Antibody Fv variants against a DUF2188 domain-containing protein

The target is a DUF2188 domain-containing protein from an unclassified Okeania.

Target sequence: MSDPNYIKKQAIRMQSAQHPKAKEDAGWRILSNADEPGLSDDGTLTQKQMQKAESIAREALKDA

Starting Fv, numbered sequentially along each chain: VH: EVQLVQSGAEVKKPGESLKISCKGSGYTSRRLLFGWVRQMPGKGLEWMGIIYFSDSDTRYSPSFQGQVTISADKSITTAYLQWSSLKASDTAMYYCARVVFLGGEYLDYWGQGTLVTVSS VL: DIVMTQTPLSSPVTLGQPASISCRSSQSLVSKAGNNYLSWLQQRPGQPPRLLIYKASNRFSGVPDRFSGSGAGTDFTLKISRVEAEDVGVYYCMQSTQGPPTFGGGTKVEIK

Predicted structure:
């Protein structure tokens, strides 16, 4: 298991992001910490990857 | 081709501040991650933390949280490691390294090191 | 934090003979994706560390094929098939499966 505190930090950043690139950067960091395969070195995400990052972010921010 | 060049050795007294640097070159990727590693004299390696150049987001090892500041200036591809008040126990070699990874950290290129000596 | 334990602490080796270095983790290094994020680093005297092996068994670019990594879970091995004079130094394992990344205490390889 990666660092759940860091995932929560990035989840907060993803939800407050004003620009699509900042949201994508937070999503990439979430997926990287969750050991998601197939991440690119340039920090871009596919739509499927972005959706998965959003799902992980919602779980991390549940009433906890 | 990738090179990490660190600032020169430092001799300081307890209580003084210090900021050392690590400048990267040879990068073609927009994603830049640098890590800092400490090696105390005659000892092994210790992970200090990582910085993302895009937004200066940092992640510290718990042992170093609140003990040092990691920062970056992306316009000159430079990461920094900084103390507000040095202690004799900060005497060590400090390495920067490029972090490459998806899920885990690999330190594929290393700077030459900056020796910091703090004598009481 | 995951504790990384290396053995032996010192490995004197005759030139041309093999060396074997063990690294054991306090918890499994197998990630959710099935990867073992275990690296091997070499630090020659007076030099910065350099990467030899990543993901337990993958040789980094420019590393001679006499270096090989193996293992999974909690037990990992670095082998040098024929030790050369330039292989003198301290070898570290490093895990990055779980934050924070942690290093083994090091194994000194020296020529006897």
């Amino acid at each position: 298991m990666s660092d759940p505190n860091y995932i929560k930090k990035q989840a907060i950043r993803m939800q407050s992001a004003q620009h699509p690139k900042a949201k994508e950067d937070a999503g990439w960091r979430i997926l990287s910490n969750a050991d998601e395969p197939g991440l690119s070195d340039d920090g871009t995400l596919t739509q499927k990857q972005m959706q998965k990052a959003e799902s992980i972010a919602r779980e991390a921010l549940k009433d906890a | 081709e990738v090179q990490l060049v660190q600032s020169g050795a430092e001799v300081k007294k307890p209580g003084e501040s210090l900021k050392i640097s690590c400048k990267g070159s040879g990068y073609t990727s927009r994603r830049l991650l640098f890590g800092w590693v400490r090696q105390m004299p005659g000892k092994g390696l210790e992970w200090m933390g990582i910085i993302y150049f895009s937004d200066s987001d940092t992640r510290y090892s718990p042992s170093f949280q609140g003990q040092v500041t990691i920062s970056a200036d992306k316009s000159i591809t430079t990461a920094y490691l900084q103390w507000s008040s040095l202690k004799a126990s900060d005497t060590a070699m400090y390495y920067c390294a490029r972090v490459v990874f998806l899920g885990g950290e690999y330190l594929d290129y290393w700077g030459q090191g900056t020796l910091v000596t703090v004598s009481s | 934090d995951i504790v990384m334990t290396q053995t032996p602490l010192s490995s004197p080796v005759t030139l041309g003979q093999p060396a074997s270095i063990s690294c054991r983790s306090s918890q499994s290094l197998v990630s959710k994706a099935g990867n073992n994020y275990l690296s091997w680093l070499q630090q020659r005297p007076g030099q910065p560390p350099r990467l030899l092996i990543y993901k337990a068994s993958n040789r980094f670019s420019g590393v001679p094929d006499r270096f090989s990594g193996s293992g999974a879970g909690t037990d990992f091995t670095l082998k040098i098939s024929r030790v050369e004079a330039e292989d003198v130094g301290v070898y570290y394992c490093m895990q990055s499966t779980q934050g924070p990344p942690t290093f083994g205490g090091g194994t000194k390889v020296e020529i006897k």

All structures and effects of sequence changes described here are inferred from a model's predicted interfaces and their scores, not from measurement.

1. The first mutant is L:Y37H, in CDR-L1 (H: and L: mark the binder's heavy and light chains, and target residues have no prefix). The starting Fv has no reliable placement on the target, so L:Tyr37 has no assignable contacts. The mutant scores about level with the start, which remains the current lead. Its placement is also uncertain, so histidine alone appears insufficient to settle the complex.

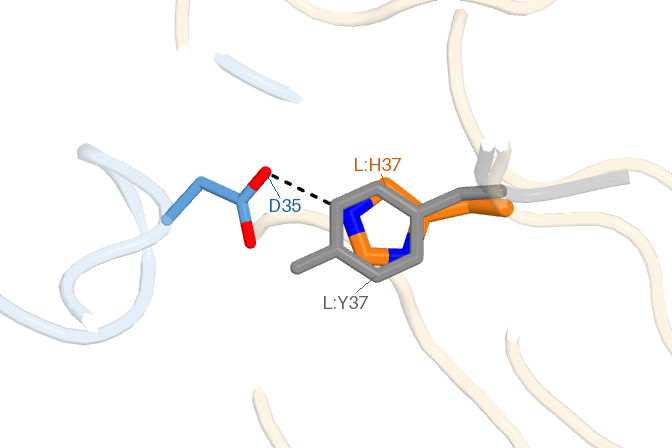
L:Y37H is shown near target Asp35, with the old side chain gray, the new one orange and the target blue. Here and below, any dashes link polar atoms that lie close in one sampled model; a bond that most other predictions lack is treated as absent in the text.

2. H:G103N adds a side chain to a CDR-H3 glycine whose contacts are likewise undefined. Predicted affinity is essentially unchanged, and the substitution is dropped. H:Asn103 finds no consistent partner on the target, which may be why its amide adds nothing.

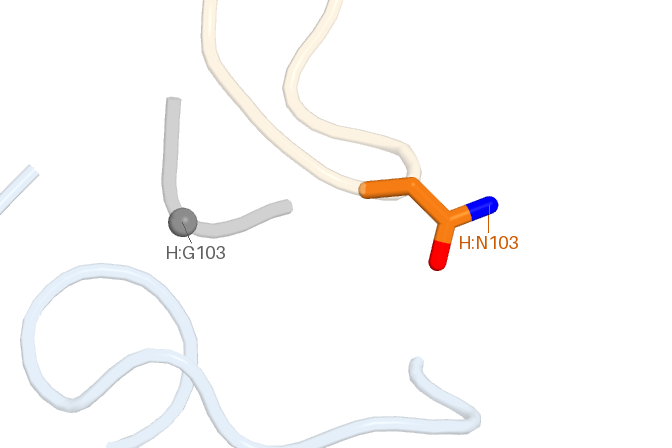
H:G103N is shown with the old binder laid onto the new pose and no target residue close enough to draw.

3. L:Y37H/G99F combines the CDR-L1 histidine with a phenylalanine in CDR-L3, where neither original residue has defined contacts. This mutant scores far above the start and becomes the current lead. L:His37 hydrogen-bonds to Asp35 and rests against it, while L:Phe99 lies against Met1 and Asp3 and forms a backbone-to-backbone hydrogen bond with Ser2. Since the histidine alone made no difference, the gain appears to need the phenylalanine, whose ring probably anchors the target's N-terminus. Whether it needs the histidine too is untested.

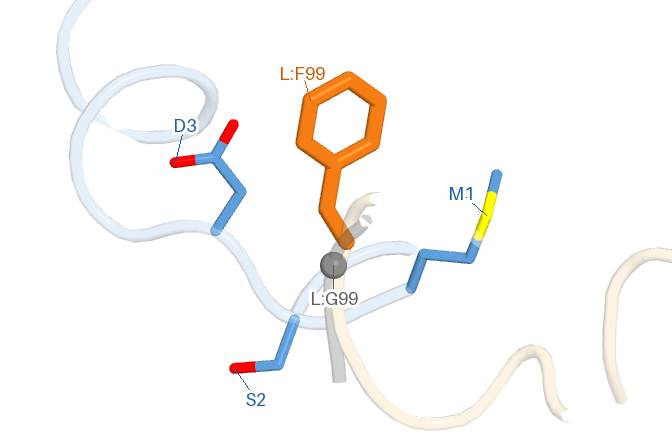
L:G99F is shown with target Met1, Ser2 and Asp3.

4. In L:N35R/T97I, the residues replaced are L:Asn35 of CDR-L1, which hydrogen-bonds to Asp35, and L:Thr97 of CDR-L3, whose backbone pairs with that of Ser2. The combination is expected to reduce affinity and is not kept. L:Ile97 retains the backbone bond, L:Arg35 forms a salt bridge with Asp35, and H:Glu105 reaches Met1. However, L:His37 loses Asp35 and L:Phe99 loses Asp3. The long arginine may disturb its neighbors around Asp35, though the isoleucine could share responsibility.

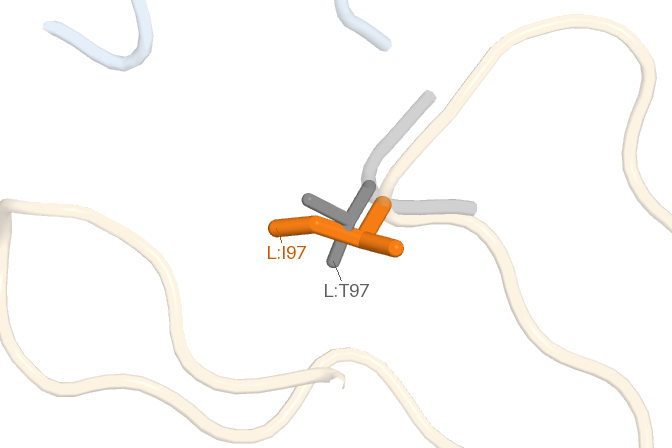
L:T97I is shown with no target residue close enough to draw.

5. H:D57F replaces a CDR-H2 aspartate that forms salt bridges with Lys9, Arg13 and Arg29, hydrogen-bonds to Tyr6 and Gln10, and lies against Arg13. The mutant is far inferior by the score, so the current lead stands. The model can no longer place the Fv reliably. A phenyl ring offers neither negative charge nor hydrogen-bonding oxygens, and probably leaves this basic, helical patch without a central partner.

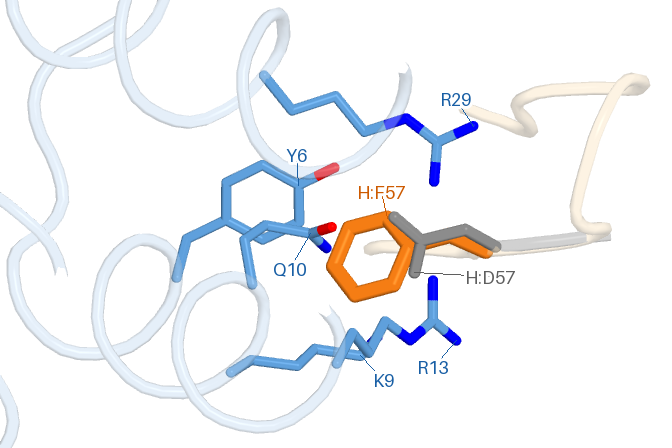
H:D57F is laid onto the earlier design's pose beside target Tyr6, Lys9, Gln10, Arg13 and Arg29.

6. H:Y52E/F101I exchanges two aromatic residues. H:Tyr52 in CDR-H2 rests on Arg29, and H:Phe101 in CDR-H3 contacts Trp28, Ser32, Leu39 and Asp41, with a backbone hydrogen bond to Asp41. The pair scores far below the current lead and is discarded. H:Glu52 forms a salt bridge with Arg29 but sits near the like-charged Asp25, and H:Ile101 reaches only Trp28. Charge repulsion and lost packing are both plausible causes, and this mutant cannot separate them.

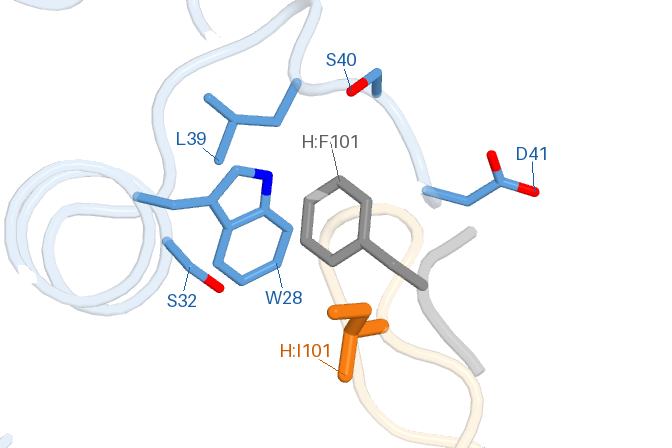
H:F101I is shown with target Trp28, Ser32, Leu39, Ser40 and Asp41.

7. H:R31Y alters a CDR-H1 arginine that lies against Trp28 and Gly43. Reduced affinity is expected, and the arginine stays. H:Tyr31 hydrogen-bonds to Lys21 and touches Lys21, Asp42 and Gly43, but no longer Trp28. CDR-H2 gains hydrogen bonds to Lys9, Asp25 and Asn33, while H:Asp57 loses its bond to Tyr6 and L:Ser31 lets go of Asp35. Leaving Trp28 and shifting the wider interface may cost more than the new bonds return.

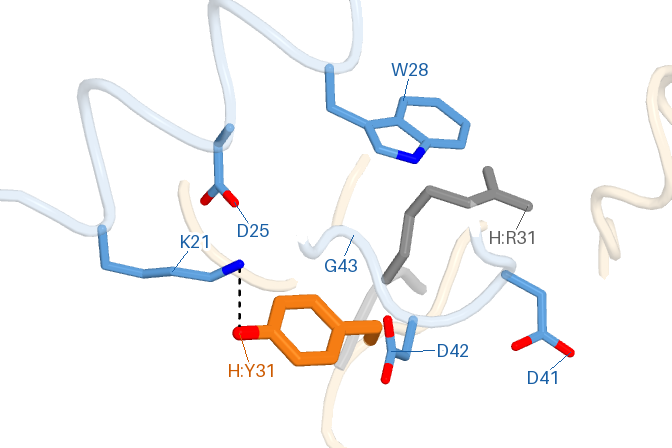
H:R31Y is shown with target Lys21, Asp25, Trp28 and Asp41 to Gly43.

8. L:N35R/F99G changes the asparagine that hydrogen-bonds to Asp35 and the phenylalanine that holds Met1, Ser2 and Asp3. By the score this mutant is far inferior, and neither substitution is retained. L:Arg35 makes a salt bridge with Asp35, bonds to its backbone and touches Pro37, but L:Gly99 only grazes Met1. The salt bridge from H:Arg59 to Asp3 also disappears. The drop is larger than in mutant 4, which shares the arginine, again suggesting that the ring at L:99 matters.

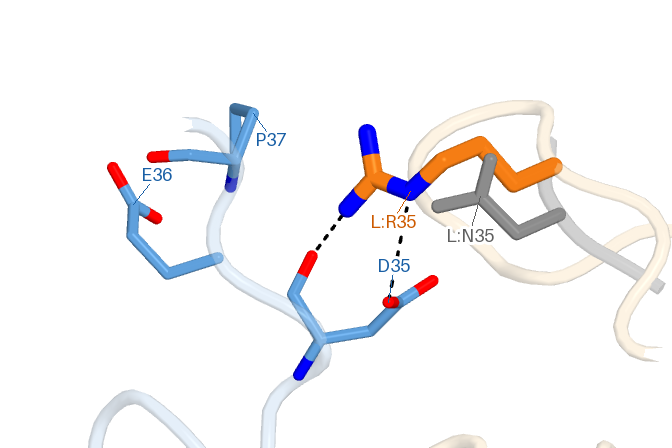
L:N35R is shown with target Asp35, Glu36 and Pro37.

9. H:R30Y/R31E replaces adjacent arginines in CDR-H1. H:Arg30 forms salt bridges with Glu24 and Asp25 and lies against the like-charged Lys21, while H:Arg31 touches Trp28 and Gly43. The change is expected to reduce affinity greatly and is rejected. No dependable binding pose emerges. The likely reason is electrostatic, as the loop loses two positive charges and gains a negative one beside an acidic surface, but each substitution's share is unknown.

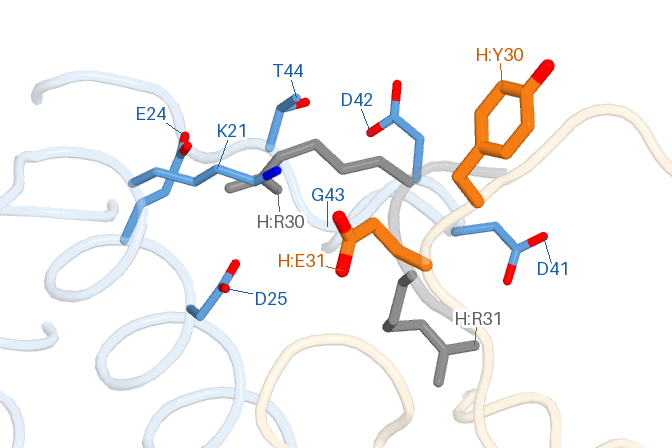
H:R30Y/R31E is laid onto the earlier design's pose beside target Lys21, Glu24, Asp25 and Asp41 to Thr44.

10. H:D108A removes a carboxylate at the base of CDR-H3 that makes no lasting contact with the target. The mutant scores above the current lead and takes its place. H:Ala108 also stays clear of the target, and the only new contact is H:Asp57 resting against Tyr6. The contacts do not readily explain the gain, though an effect on loop shape or overall charge is possible.

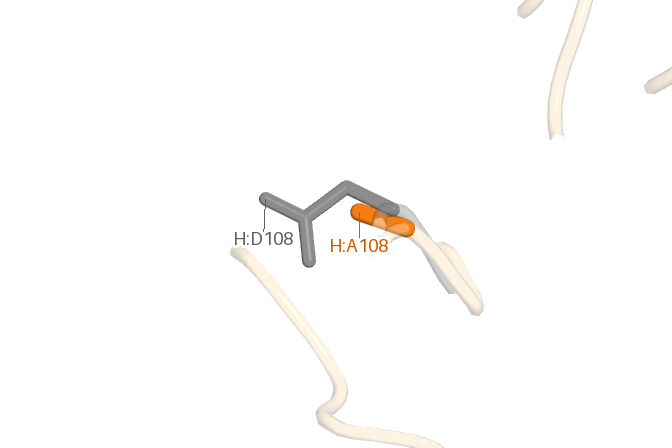
H:D108A is shown with no target residue near enough to draw.

11. L:T97N changes the threonine whose backbone hydrogen-bonds to that of Ser2. The score barely distinguishes the mutant from the current lead, so threonine stays. L:Asn97 makes the same bond, while H:Arg30 gains contact with Lys21 and H:Phe101 loses contact with Asp41. Threonine, isoleucine and asparagine all preserve the Ser2 bond, as is reasonable for an interaction between main chains.

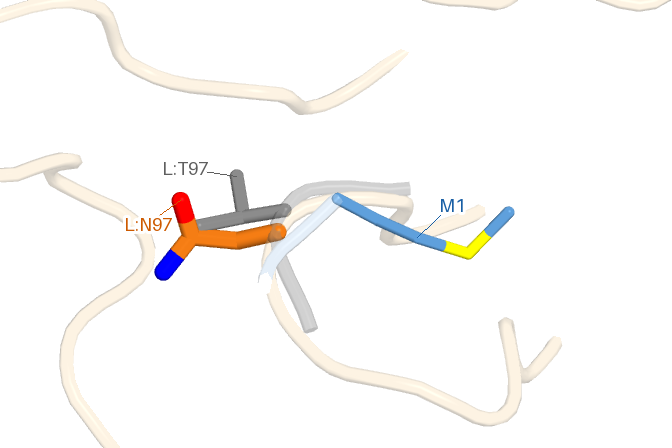
L:T97N is shown with target Met1.

12. H:F53L/L:A33Y alters both chains. H:Phe53 in CDR-H2 has no consistent target partner, and L:Ala33 in CDR-L1 touches Asp35. The pair is expected to enhance affinity, and this mutant becomes the current lead. L:Tyr33 extends along Asp35, Glu36 and Pro37 and hydrogen-bonds to Glu36. H:Leu53 remains out of contact, and the backbone of H:Arg30 gains a bond to Asp42. Broader coverage of the target loop could help, but so could an indirect effect of the leucine.

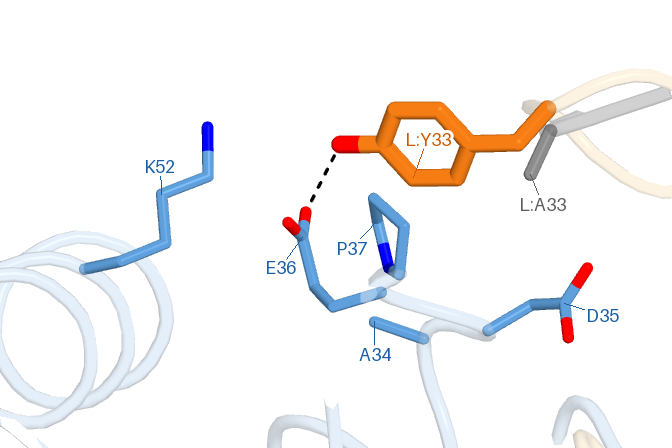
L:A33Y is shown with target Ala34 to Pro37 and Lys52.

13. H:R31V replaces the arginine that, in the current lead, rests on Trp28 and hydrogen-bonds to the backbone of Gly43. Expected affinity is about the same, and the substitution is not adopted. H:Val31 keeps the Trp28 contact, although the Gly43 bond and the bond from H:Arg30 to Asp42 are lost. Taken with the tyrosine of mutant 7, this suggests that packing against Trp28 matters more here than positive charge.

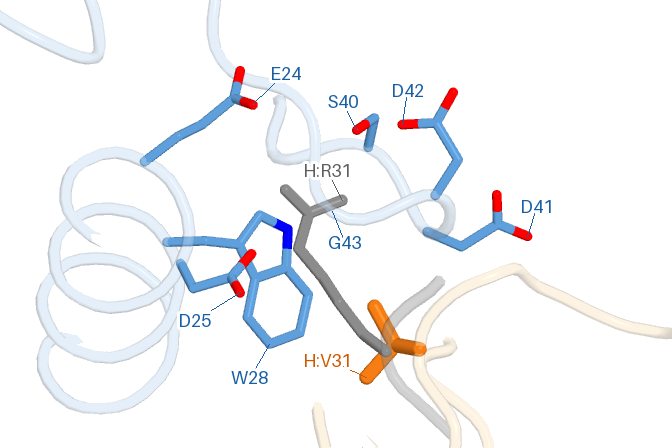
H:R31V is shown with target Glu24, Asp25, Trp28 and Ser40 to Gly43.

14. L:Y33S puts serine in place of the tyrosine that spans Asp35, Glu36 and Pro37. The mutant scores on a par with the current lead, which keeps its tyrosine. L:Ser33 touches Asp35 and hydrogen-bonds to its backbone. Elsewhere, H:Ser29 gains a bond to the Asp41 backbone and H:Arg30 loses its bond to Asp42. The ring thus seems dispensable: either serine's bond compensates, or the gain in mutant 12 owes something to H:Leu53.

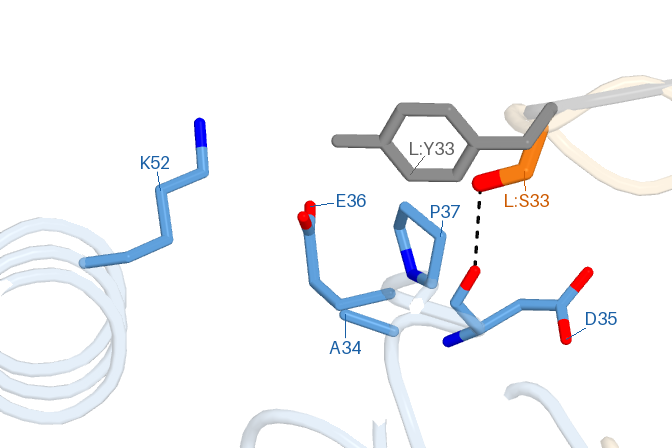
L:Y33S is shown with target Ala34 to Pro37 and Lys52.

15. H:R30K/Y52D changes the tyrosine resting on Arg29 and the arginine that bridges Glu24 and Asp25, touches Lys21 and bonds through its backbone to Asp42. It scores far below the current lead and is set aside. H:Lys30 merely touches Asp42, having lost both salt bridges despite keeping the charge. H:Asp52 pairs with Arg29, but like charges now meet elsewhere, with H:Arg31 near Arg29 and H:Asp55 near Asp25. Lysine may be unable to span two carboxylates as a guanidinium group does, and another acid may crowd CDR-H2 with negative charge. Neither effect is isolated.

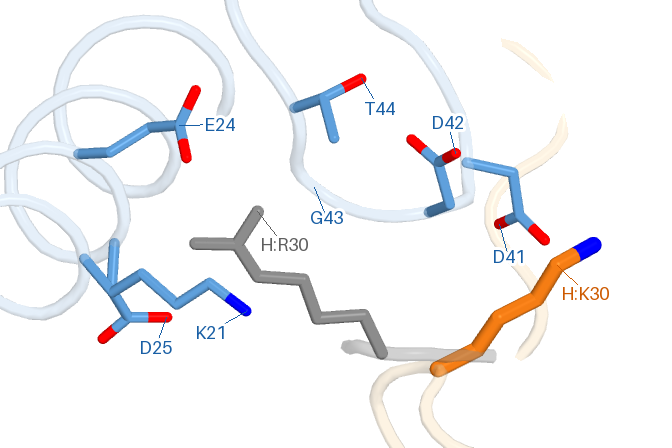
H:R30K is shown with target Lys21, Glu24, Asp25 and Asp41 to Thr44.

The best design overall is mutant 12, which carries H:F53L/D108A and L:A33Y/Y37H/G99F. It scores far above the start, and its interface is predicted with confidence.

Final sequence: VH: EVQLVQSGAEVKKPGESLKISCKGSGYTSRRLLFGWVRQMPGKGLEWMGIIYLSDSDTRYSPSFQGQVTISADKSITTAYLQWSSLKASDTAMYYCARVVFLGGEYLAYWGQGTLVTVSS VL: DIVMTQTPLSSPVTLGQPASISCRSSQSLVSKYGNNHLSWLQQRPGQPPRLLIYKASNRFSGVPDRFSGSGAGTDFTLKISRVEAEDVGVYYCMQSTQFPPTFGGGTKVEIK

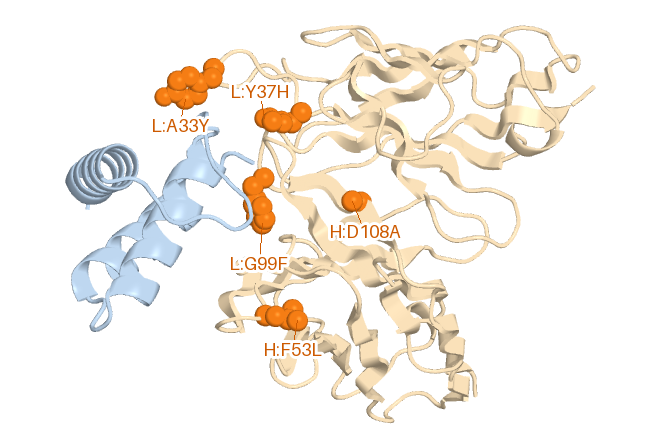
The whole final complex is shown with the target pale blue, the binder pale orange and side chains that differ from the start as orange spheres.

On the heavy chain, the predictions favor matching the target's two oppositely charged helical patches. H:Asp57, supported by H:Asp55, meets the basic cluster of Lys9, Arg13 and Arg29, while H:Arg30 meets Glu24 and Asp25. The preferred designs also keep aromatic rings at H:52, against Arg29, and H:101, against Trp28 and Leu39, although these positions and H:30 were changed only in pairs. H:31 suits a side chain that reaches Trp28, whether arginine or valine, and away from the interface alanine is favored over aspartate at H:108.

On the light chain, the predictions favor phenylalanine at L:99 against the target's N-terminus, and compact hydrogen-bond donors (L:Ser31, L:Asn35 and L:His37) around Asp35. L:33 accepts tyrosine or serine, and L:97 threonine or asparagine. The predictions disfavor phenylalanine at H:57, tyrosine at H:31 and glycine at L:99, as well as the tested combinations with an acid at H:52 or arginine at L:35, where a new salt bridge comes with the loss of established contacts.